Side-chain requirements of a minibinder against a sigma-70 family RNA polymerase sigma factor

The starting design was an acidic, 63-residue minibinder that laid its first and third helices against a largely basic helical surface of the target, a sigma-70 family RNA polymerase sigma factor. All structures and effects described here were computed, and none was confirmed by experiment.

Target sequence: MFEINMTINERLRDIRDLKDAISSLENDKLELEKTYPVQSRRIRKKKARLLVAIRGIKVKRQRMIDLINQLSDENQRKILTLQYIEGVKDKHLVEVSGLKDYREVSSIRQKAIKNLERLQKQLEQPQA

Starting binder sequence: SDELDELTDEFLDIVEEFTDDPNFEEKRDKLKKKALKKLKGKTEEEINEIFFEAIDNDDFEDD

Computed backbone of the complex, before any changes:
Amino acid sequence: MFEINMTINERLRDIRDLKDAISSLENDKLELEKTYPVQSRRIRKKKARLLVAIRGIKVKRQRMIDLINQLSDENQRKILTLQYIEGVKDKHLVEVSGLKDYREVSSIRQKAIKNLERLQKQLEQPQA
Amino acid sequence: SDELDELTDEFLDIVEEFTDDPNFEEKRDKLKKKALKKLKGKTEEEINEIFFEAIDNDDFEDD
Repeated sequence: MFEINMTINERLRDIRDLKDAISSLENDKLELEKTYPVQSRRIRKKKARLLVAIRGIKVKRQRMIDLINQLSDENQRKILTLQYIEGVKDKHLVEVSGLKDYREVSSIRQKAIKNLERLQKQLEQPQA
Repeated sequence: SDELDELTDEFLDIVEEFTDDPNFEEKRDKLKKKALKKLKGKTEEEINEIFFEAIDNDDFEDD
């Protein structure tokens, strides 16, 4: 399974879904701590695996954040961050973004995605 | 790369918190060099699997 073969849309949906995964894994870690007051080596290993999983998901999210931050247009960065990084639902994007209407939000989002596709393709090309 | 170097440091931080080895800090640079060689050219998913296996097998206990 290779992330670099994903479209920007696929990566953005994955990243948004992974926000809930981080919370779930963090709760699993807390449950281990509550359930086992004496932290045996076996339990400490389980916690280490949860931390590795959380870190891996955070890395995926940070790589997308870094791509978004390469966009020169402030509104393009803002819309993608609100929708996919912060998880603002579609019905609230107009209000939270301060943009005129859904048509403007949709137009900015589509331009942002197209620009990220170009950036992603540039990163995949080796120097000749 | 800087990204791989950073991921490896974060992994070793996790290992340090959960290892019983009181001499882990002395081994850290050696373990980091070993890990970086193993991780070179891997995808993110492969790197995560390598880290999971290292935890499960106690690969960081090497002398």

Binder residues Phe11, Ile14, Phe51, Phe52 and Ile55 gathered around target Val52. On one side of this hydrophobic centre, binder Asp20, Asp56 and Asp58 formed salt bridges with a cluster of target Arg41, Arg44, Lys45 and Arg49. On the other, binder Leu7 met target Val59, while binder Glu3 and Glu44 paired with target Arg63. Each design below introduced mutations into the best binder up to that point, termed the parent sequence.

Predicted binding strength for the Phe18Tyr design was higher than for the starting sequence. In helix 1, tyrosine kept the backbone hydrogen bond to target Arg44 and the packing against Arg44 and Ala48, and also reached Lys45. A ring with a polar tip may suit these charged surroundings. Although binder Ile55 lost touch with target Val52, the mutation was carried forward.

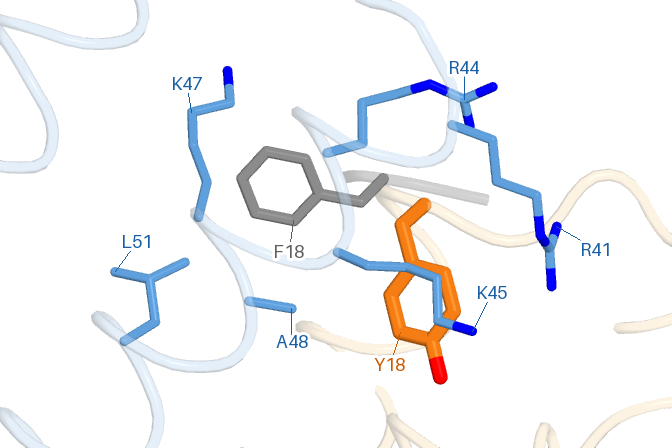
Phe18Tyr beside target Arg44, Lys45 and Ala48, with the old side chain in gray, the new one in orange and target residues in blue. Throughout, dashed lines are the polar contacts of just the one model drawn; the text goes by what most predictions agree on, which may be fewer bonds.

With Leu4Asn, Lys42Tyr and Glu44Tyr in place, the binder was predicted to fall far short of the parent sequence. In the parent, Leu4 and Glu44 lay against target Phe2, Glu44 paired with target Arg63, and loop residue Lys42 shared a backbone hydrogen bond with target Glu3. The variant could not be placed reliably, so the cause remained unresolved.

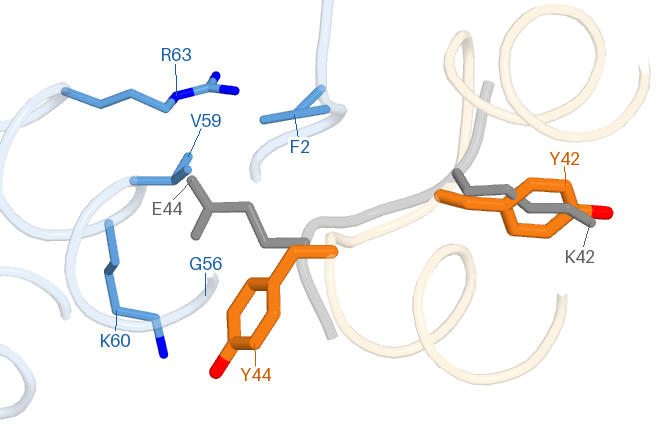
Glu44Tyr and Lys42Tyr, overlaid on the parent pose, with target Phe2, Val59 and Arg63.

Lys30Glu, Gly41His and Glu44Pro left the modelled hold on the target looser than that of the parent sequence. Positions 30 and 41 had little or no contact. Proline in helix 3 touched target Val59 and Arg63 but gave up the salt bridge, and binder positions 3, 4, 7 and 44 all lost target Phe2, which plausibly contributed.

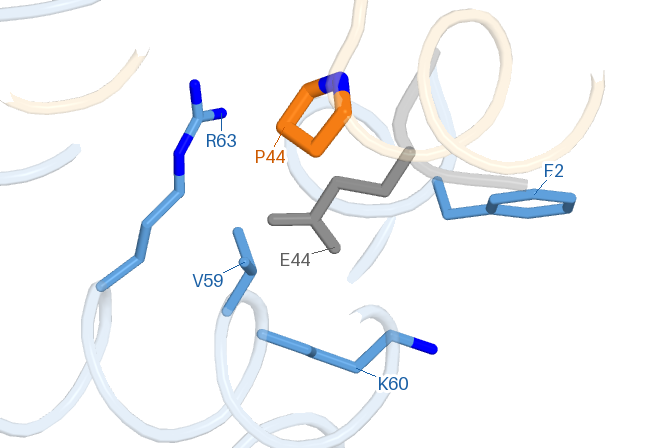
Glu44Pro with target Phe2, Val59, Lys60 and Arg63.

Predicted binding under Leu7Tyr, Thr19Tyr and Glu44Gln was greatly improved. Tyr7 added target Gly56 to its existing partners Phe2 and Val59, and Tyr19 rested on target Arg41, which threonine had only grazed. Gln44 exchanged the salt bridge to target Arg63 for contact with Lys60 and a hydrogen bond to the backbone of Gly56, which glycine leaves accessible. These gains apparently outweighed the loss of binder Asp20's salt bridges and the approach of binder Glu45 to the like-charged target Asp14. All three mutations were retained, their separate shares unknown.

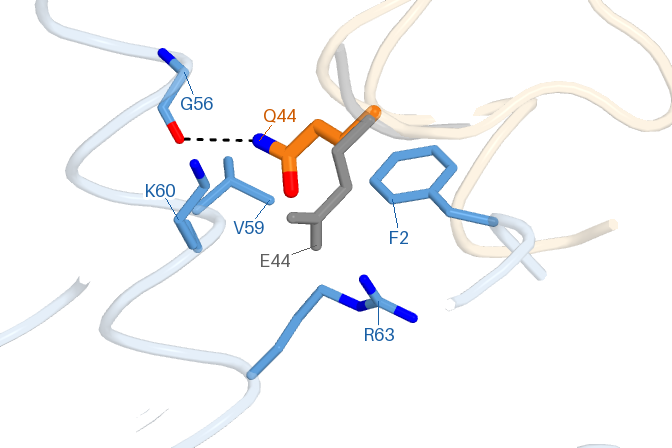
Glu44Gln with target Phe2, Gly56, Lys60 and Arg63.

Tyr7Leu, Phe52Leu and Asn57Glu pushed predicted binding downward from this new parent sequence. Leu7 kept only target Val59, losing Phe2 and Gly56, while Leu52 kept only target Val52, losing Arg49 and Ala53. Position 57 made no lasting contact in either form, so the reduced coverage by the two leucines was the likelier explanation.

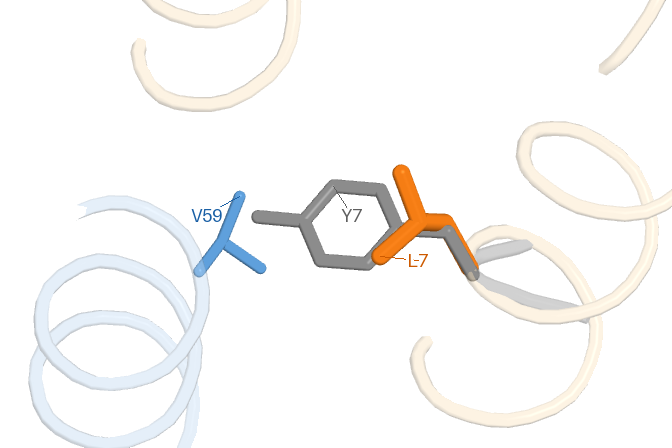
Tyr7Leu near target Val59, with the parent binder overlaid on the new pose.

Computed binding strength for the design carrying Ile14Lys, Phe52Met and Glu61Tyr was far lower than for the parent sequence, and no dependable binding mode emerged. Ile14 had sat against target Ala48, Leu51 and Val52, a nonpolar patch probably ill suited to a charge. Removal of the Phe52 ring and of the salt bridge from loop residue Glu61 to target Arg41 may also have mattered.

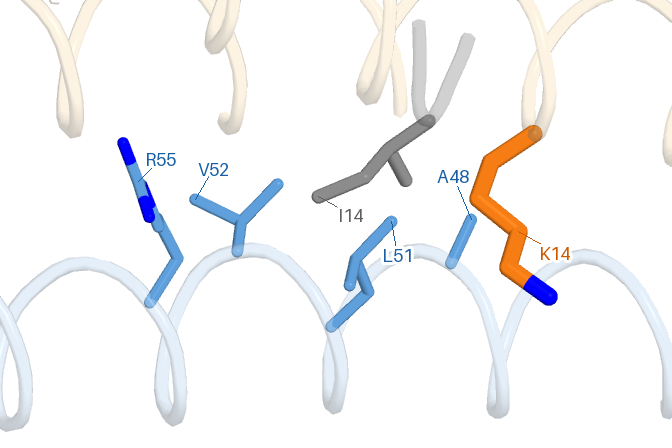
Ile14Lys with target Ala48, Leu51, Val52 and Arg55.

With Ser1Leu in place, the binder was predicted to underperform the parent sequence by a wide margin. The terminal serine had only brushed target Met1, and leucine found no stable partner. Binder Tyr7 also lost target Gly56, and binder Glu61 its salt bridge to target Arg41, but the local contacts did not explain so large an effect.

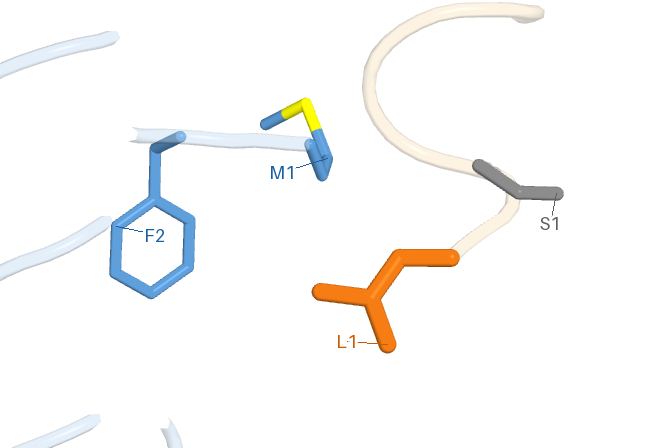
Ser1Leu near target Met1 and Phe2, with the parent binder overlaid on the new pose.

Ile55Trp left the predicted hold on the target much looser. In helix 3, isoleucine had fitted against target Lys45, Ala48 and Arg49, whereas the variant had no well-defined position on the target. The indole was probably too bulky for this site.

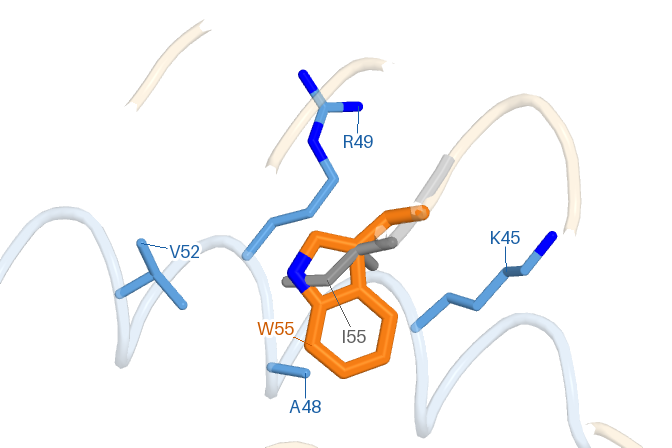
Ile55Trp with target Lys45, Ala48, Arg49 and Val52.

Modelled binding under Asp5Glu, Tyr19Leu and Glu61Asp was improved. The contacts offered no clear reason: position 5 still had no lasting partner, Leu19 only skimmed target Arg41 and Arg44, and Asp61 lost the salt bridge to Arg41. Neither that bridge nor the Tyr19 ring on Arg41 appeared essential, and all three mutations entered the parent sequence.

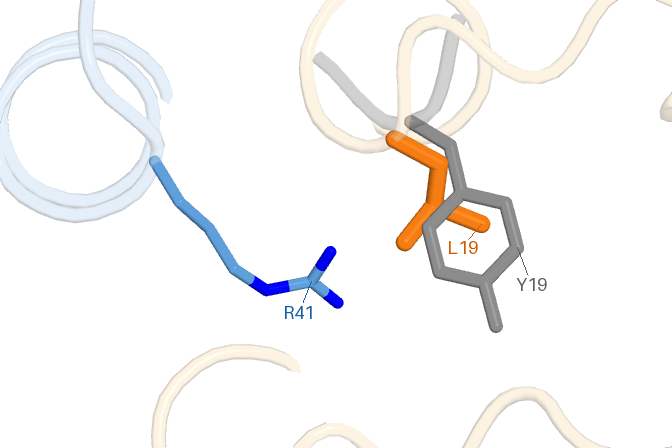
Tyr19Leu beside target Arg41.

Lys42Leu, Ile55Leu and Asp58Tyr pushed predicted binding sharply downward, leaving the arrangement of the complex uncertain. Tyrosine removed the loop carboxylate that had paired with target Arg41 and Lys45, Leu55 altered the branching of a side chain facing target Lys45 and Ala48, and Leu42 replaced the residue whose backbone bonded to target Glu3. Any of these could have contributed.

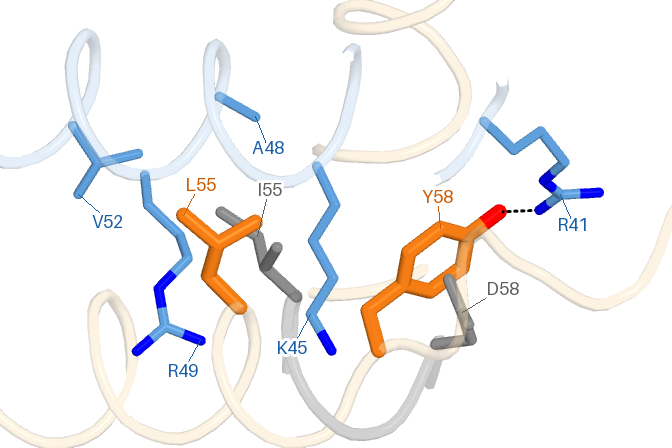
Asp58Tyr and Ile55Leu with target Arg41, Lys45, Ala48 and Arg49.

Predicted binding strength for the Ile55Asp design fell far below that of the parent sequence, again without a reliable placement. Although target Lys45 and Arg49 offered positive charge nearby, isoleucine had served by packing against Lys45 and Ala48, a role that a short, charged side chain presumably could not fill.

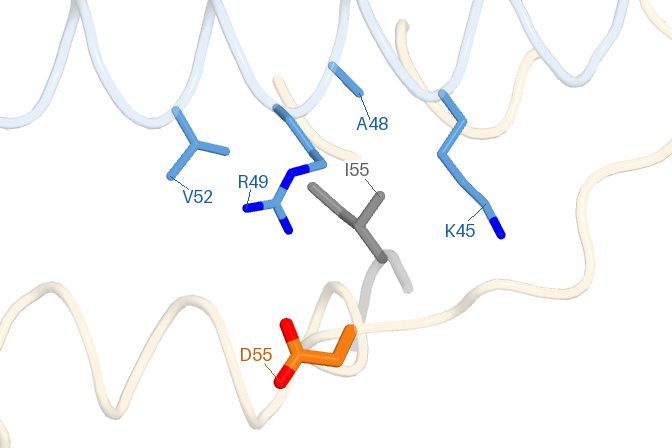
Ile55Asp, overlaid on the parent pose, with target Lys45, Ala48 and Arg49.

With Ile14Met, Thr43Lys and Gln44Met in place, the binder was expected to perform much worse than the parent sequence. Met14 kept target Leu51 and Val52 but lost Ala48, and loop position 43 stayed against target Glu3. Met44 lay on target Gly56, Val59 and Lys60, but lost Phe2 and the hydrogen bond to Gly56. The added packing apparently did not compensate for these losses.

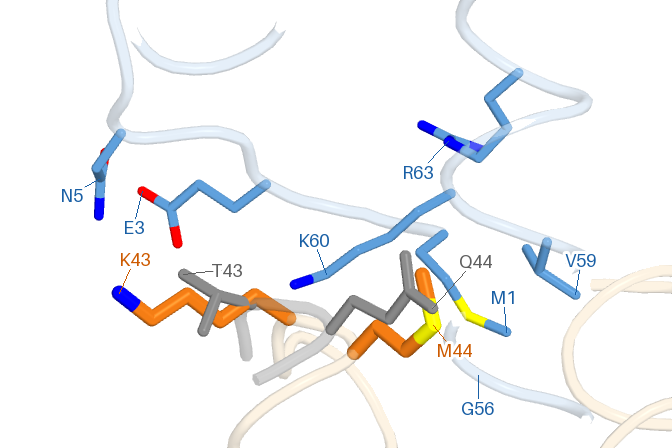
Gln44Met and Thr43Lys with target Glu3, Gly56, Val59 and Lys60.

Glu3Tyr, Glu6Asp and Tyr7Phe, all in helix 1, loosened the computed hold on the target. Tyr3 traded the salt bridge to target Arg63 for a hydrogen bond to Asp66, while position 6 remained without a partner. Phe7 retained target Arg55, Gly56 and Val59, but binder positions 3, 4 and 7 all left target Phe2, the latter two meeting Met1 instead. The lost charge pair and the departure from Phe2 were both plausible causes.

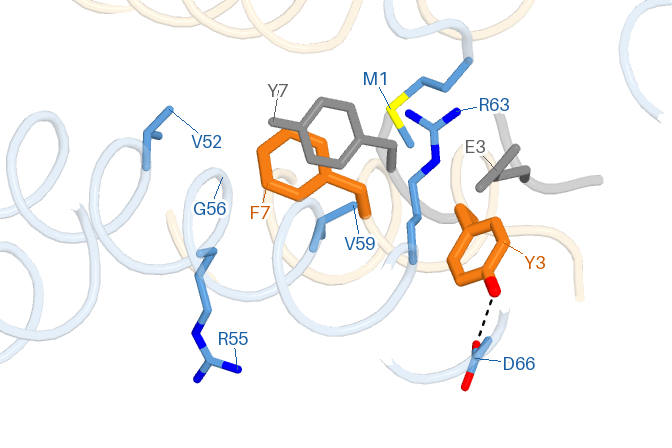
Tyr7Phe and Glu3Tyr with target Met1, Arg55, Val59, Arg63 and Asp66.

Predicted binding under Gln44Trp was impaired. Tryptophan kept target Phe2 and reached Val59, but the hydrogen bond to Gly56 disappeared, and binder Ser1, Glu3 and Leu4 each lost an interaction. This single mutation suggested that a slender polar side chain served better here than additional nonpolar surface.

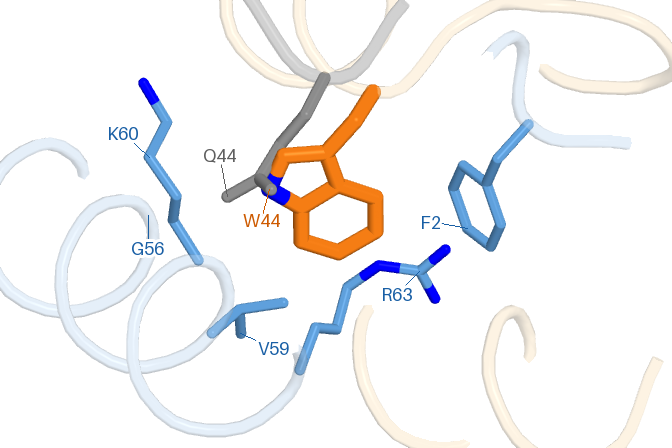
Gln44Trp with target Phe2, Gly56 and Val59.

Leu4Lys, Leu19Glu and Gln44Asp drove modelled binding steeply downward. Glu19 and Asp44 formed salt bridges with target Arg41 and Arg63, respectively, yet the binder shifted, its positions 3, 4 and 44 lost target Phe2, and the hydrogen bond to Gly56 was absent. Complementary charge seemed a poor substitute for the parent's fit.

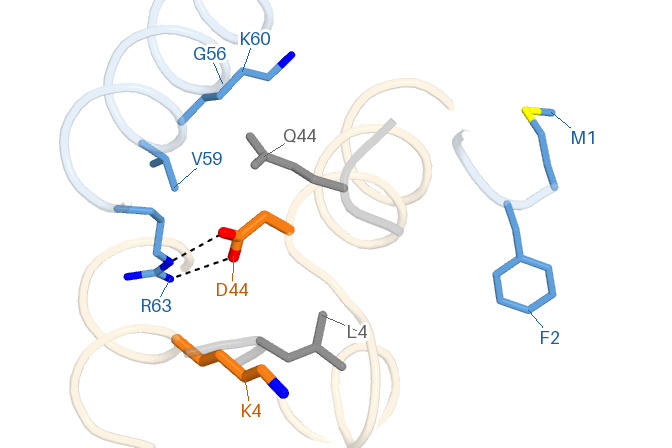
Gln44Asp and Leu4Lys with target Phe2, Gly56, Val59 and Arg63.

Computed binding strength for the design carrying Ile14Met, Gln44Pro and Phe52Leu was far lower than for the parent sequence. Met14 again lost target Ala48, this time reaching Arg55, and Leu52 again lost target Ala53. Pro44 kept target Phe2 but had no donor for the Gly56 backbone. Poorer engagement of these small target residues may together have accounted for the decline.

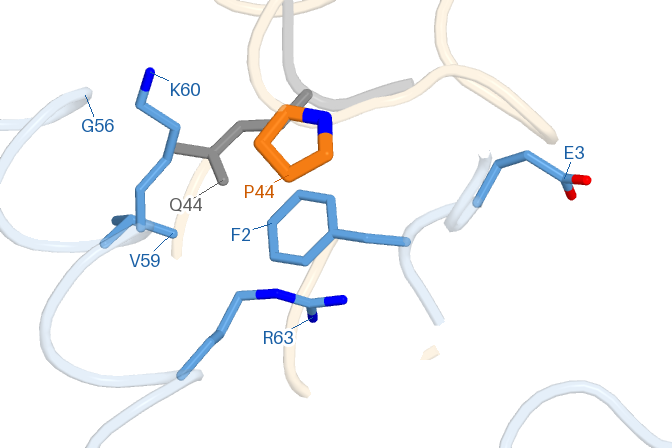
Gln44Pro with target Phe2, Gly56, Val59 and Lys60.

The best design overall therefore carried Asp5Glu, Leu7Tyr, Phe18Tyr, Thr19Leu, Glu44Gln and Glu61Asp. It was predicted to bind far better than the starting design, with a confidently modelled interface.

Final binder sequence: SDELEEYTDEFLDIVEEYLDDPNFEEKRDKLKKKALKKLKGKTQEEINEIFFEAIDNDDFDDD

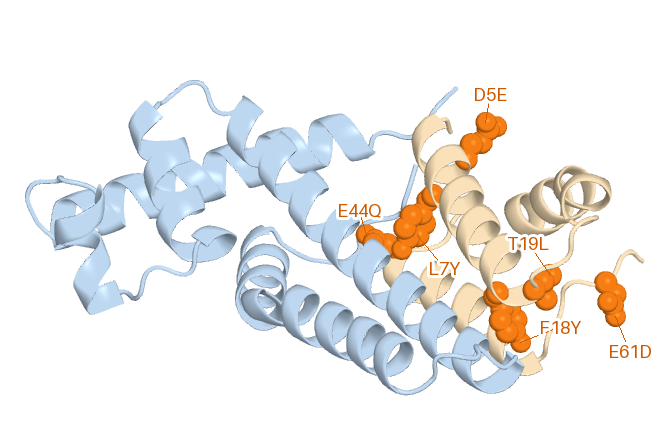
The final complex, with the target in pale blue, the binder in pale orange and side chains that differ from the start as orange spheres.

Taken together, the predictions favored a closely fitted hydrophobic centre, with binder Phe11, Ile14, Phe51, Phe52 and Ile55 covering the target surface around Ala48 and Val52. At the basic cluster, they favored binder Tyr18, alongside the retained acids Asp56 and Asp58. At the other end, they favored designs in which binder Leu4, Tyr7 and Gln44 gathered around target Phe2, the Gln44 amide bonded to the backbone of target Gly56, and binder Glu3 paired with target Arg63. Single mutations argued against tryptophan or aspartate at binder position 55, tryptophan at 44 and leucine at 1. Combined mutations argued, less directly, against replacing binder Ile14 or Phe52, and against gaining salt bridges at the expense of packing on target Phe2.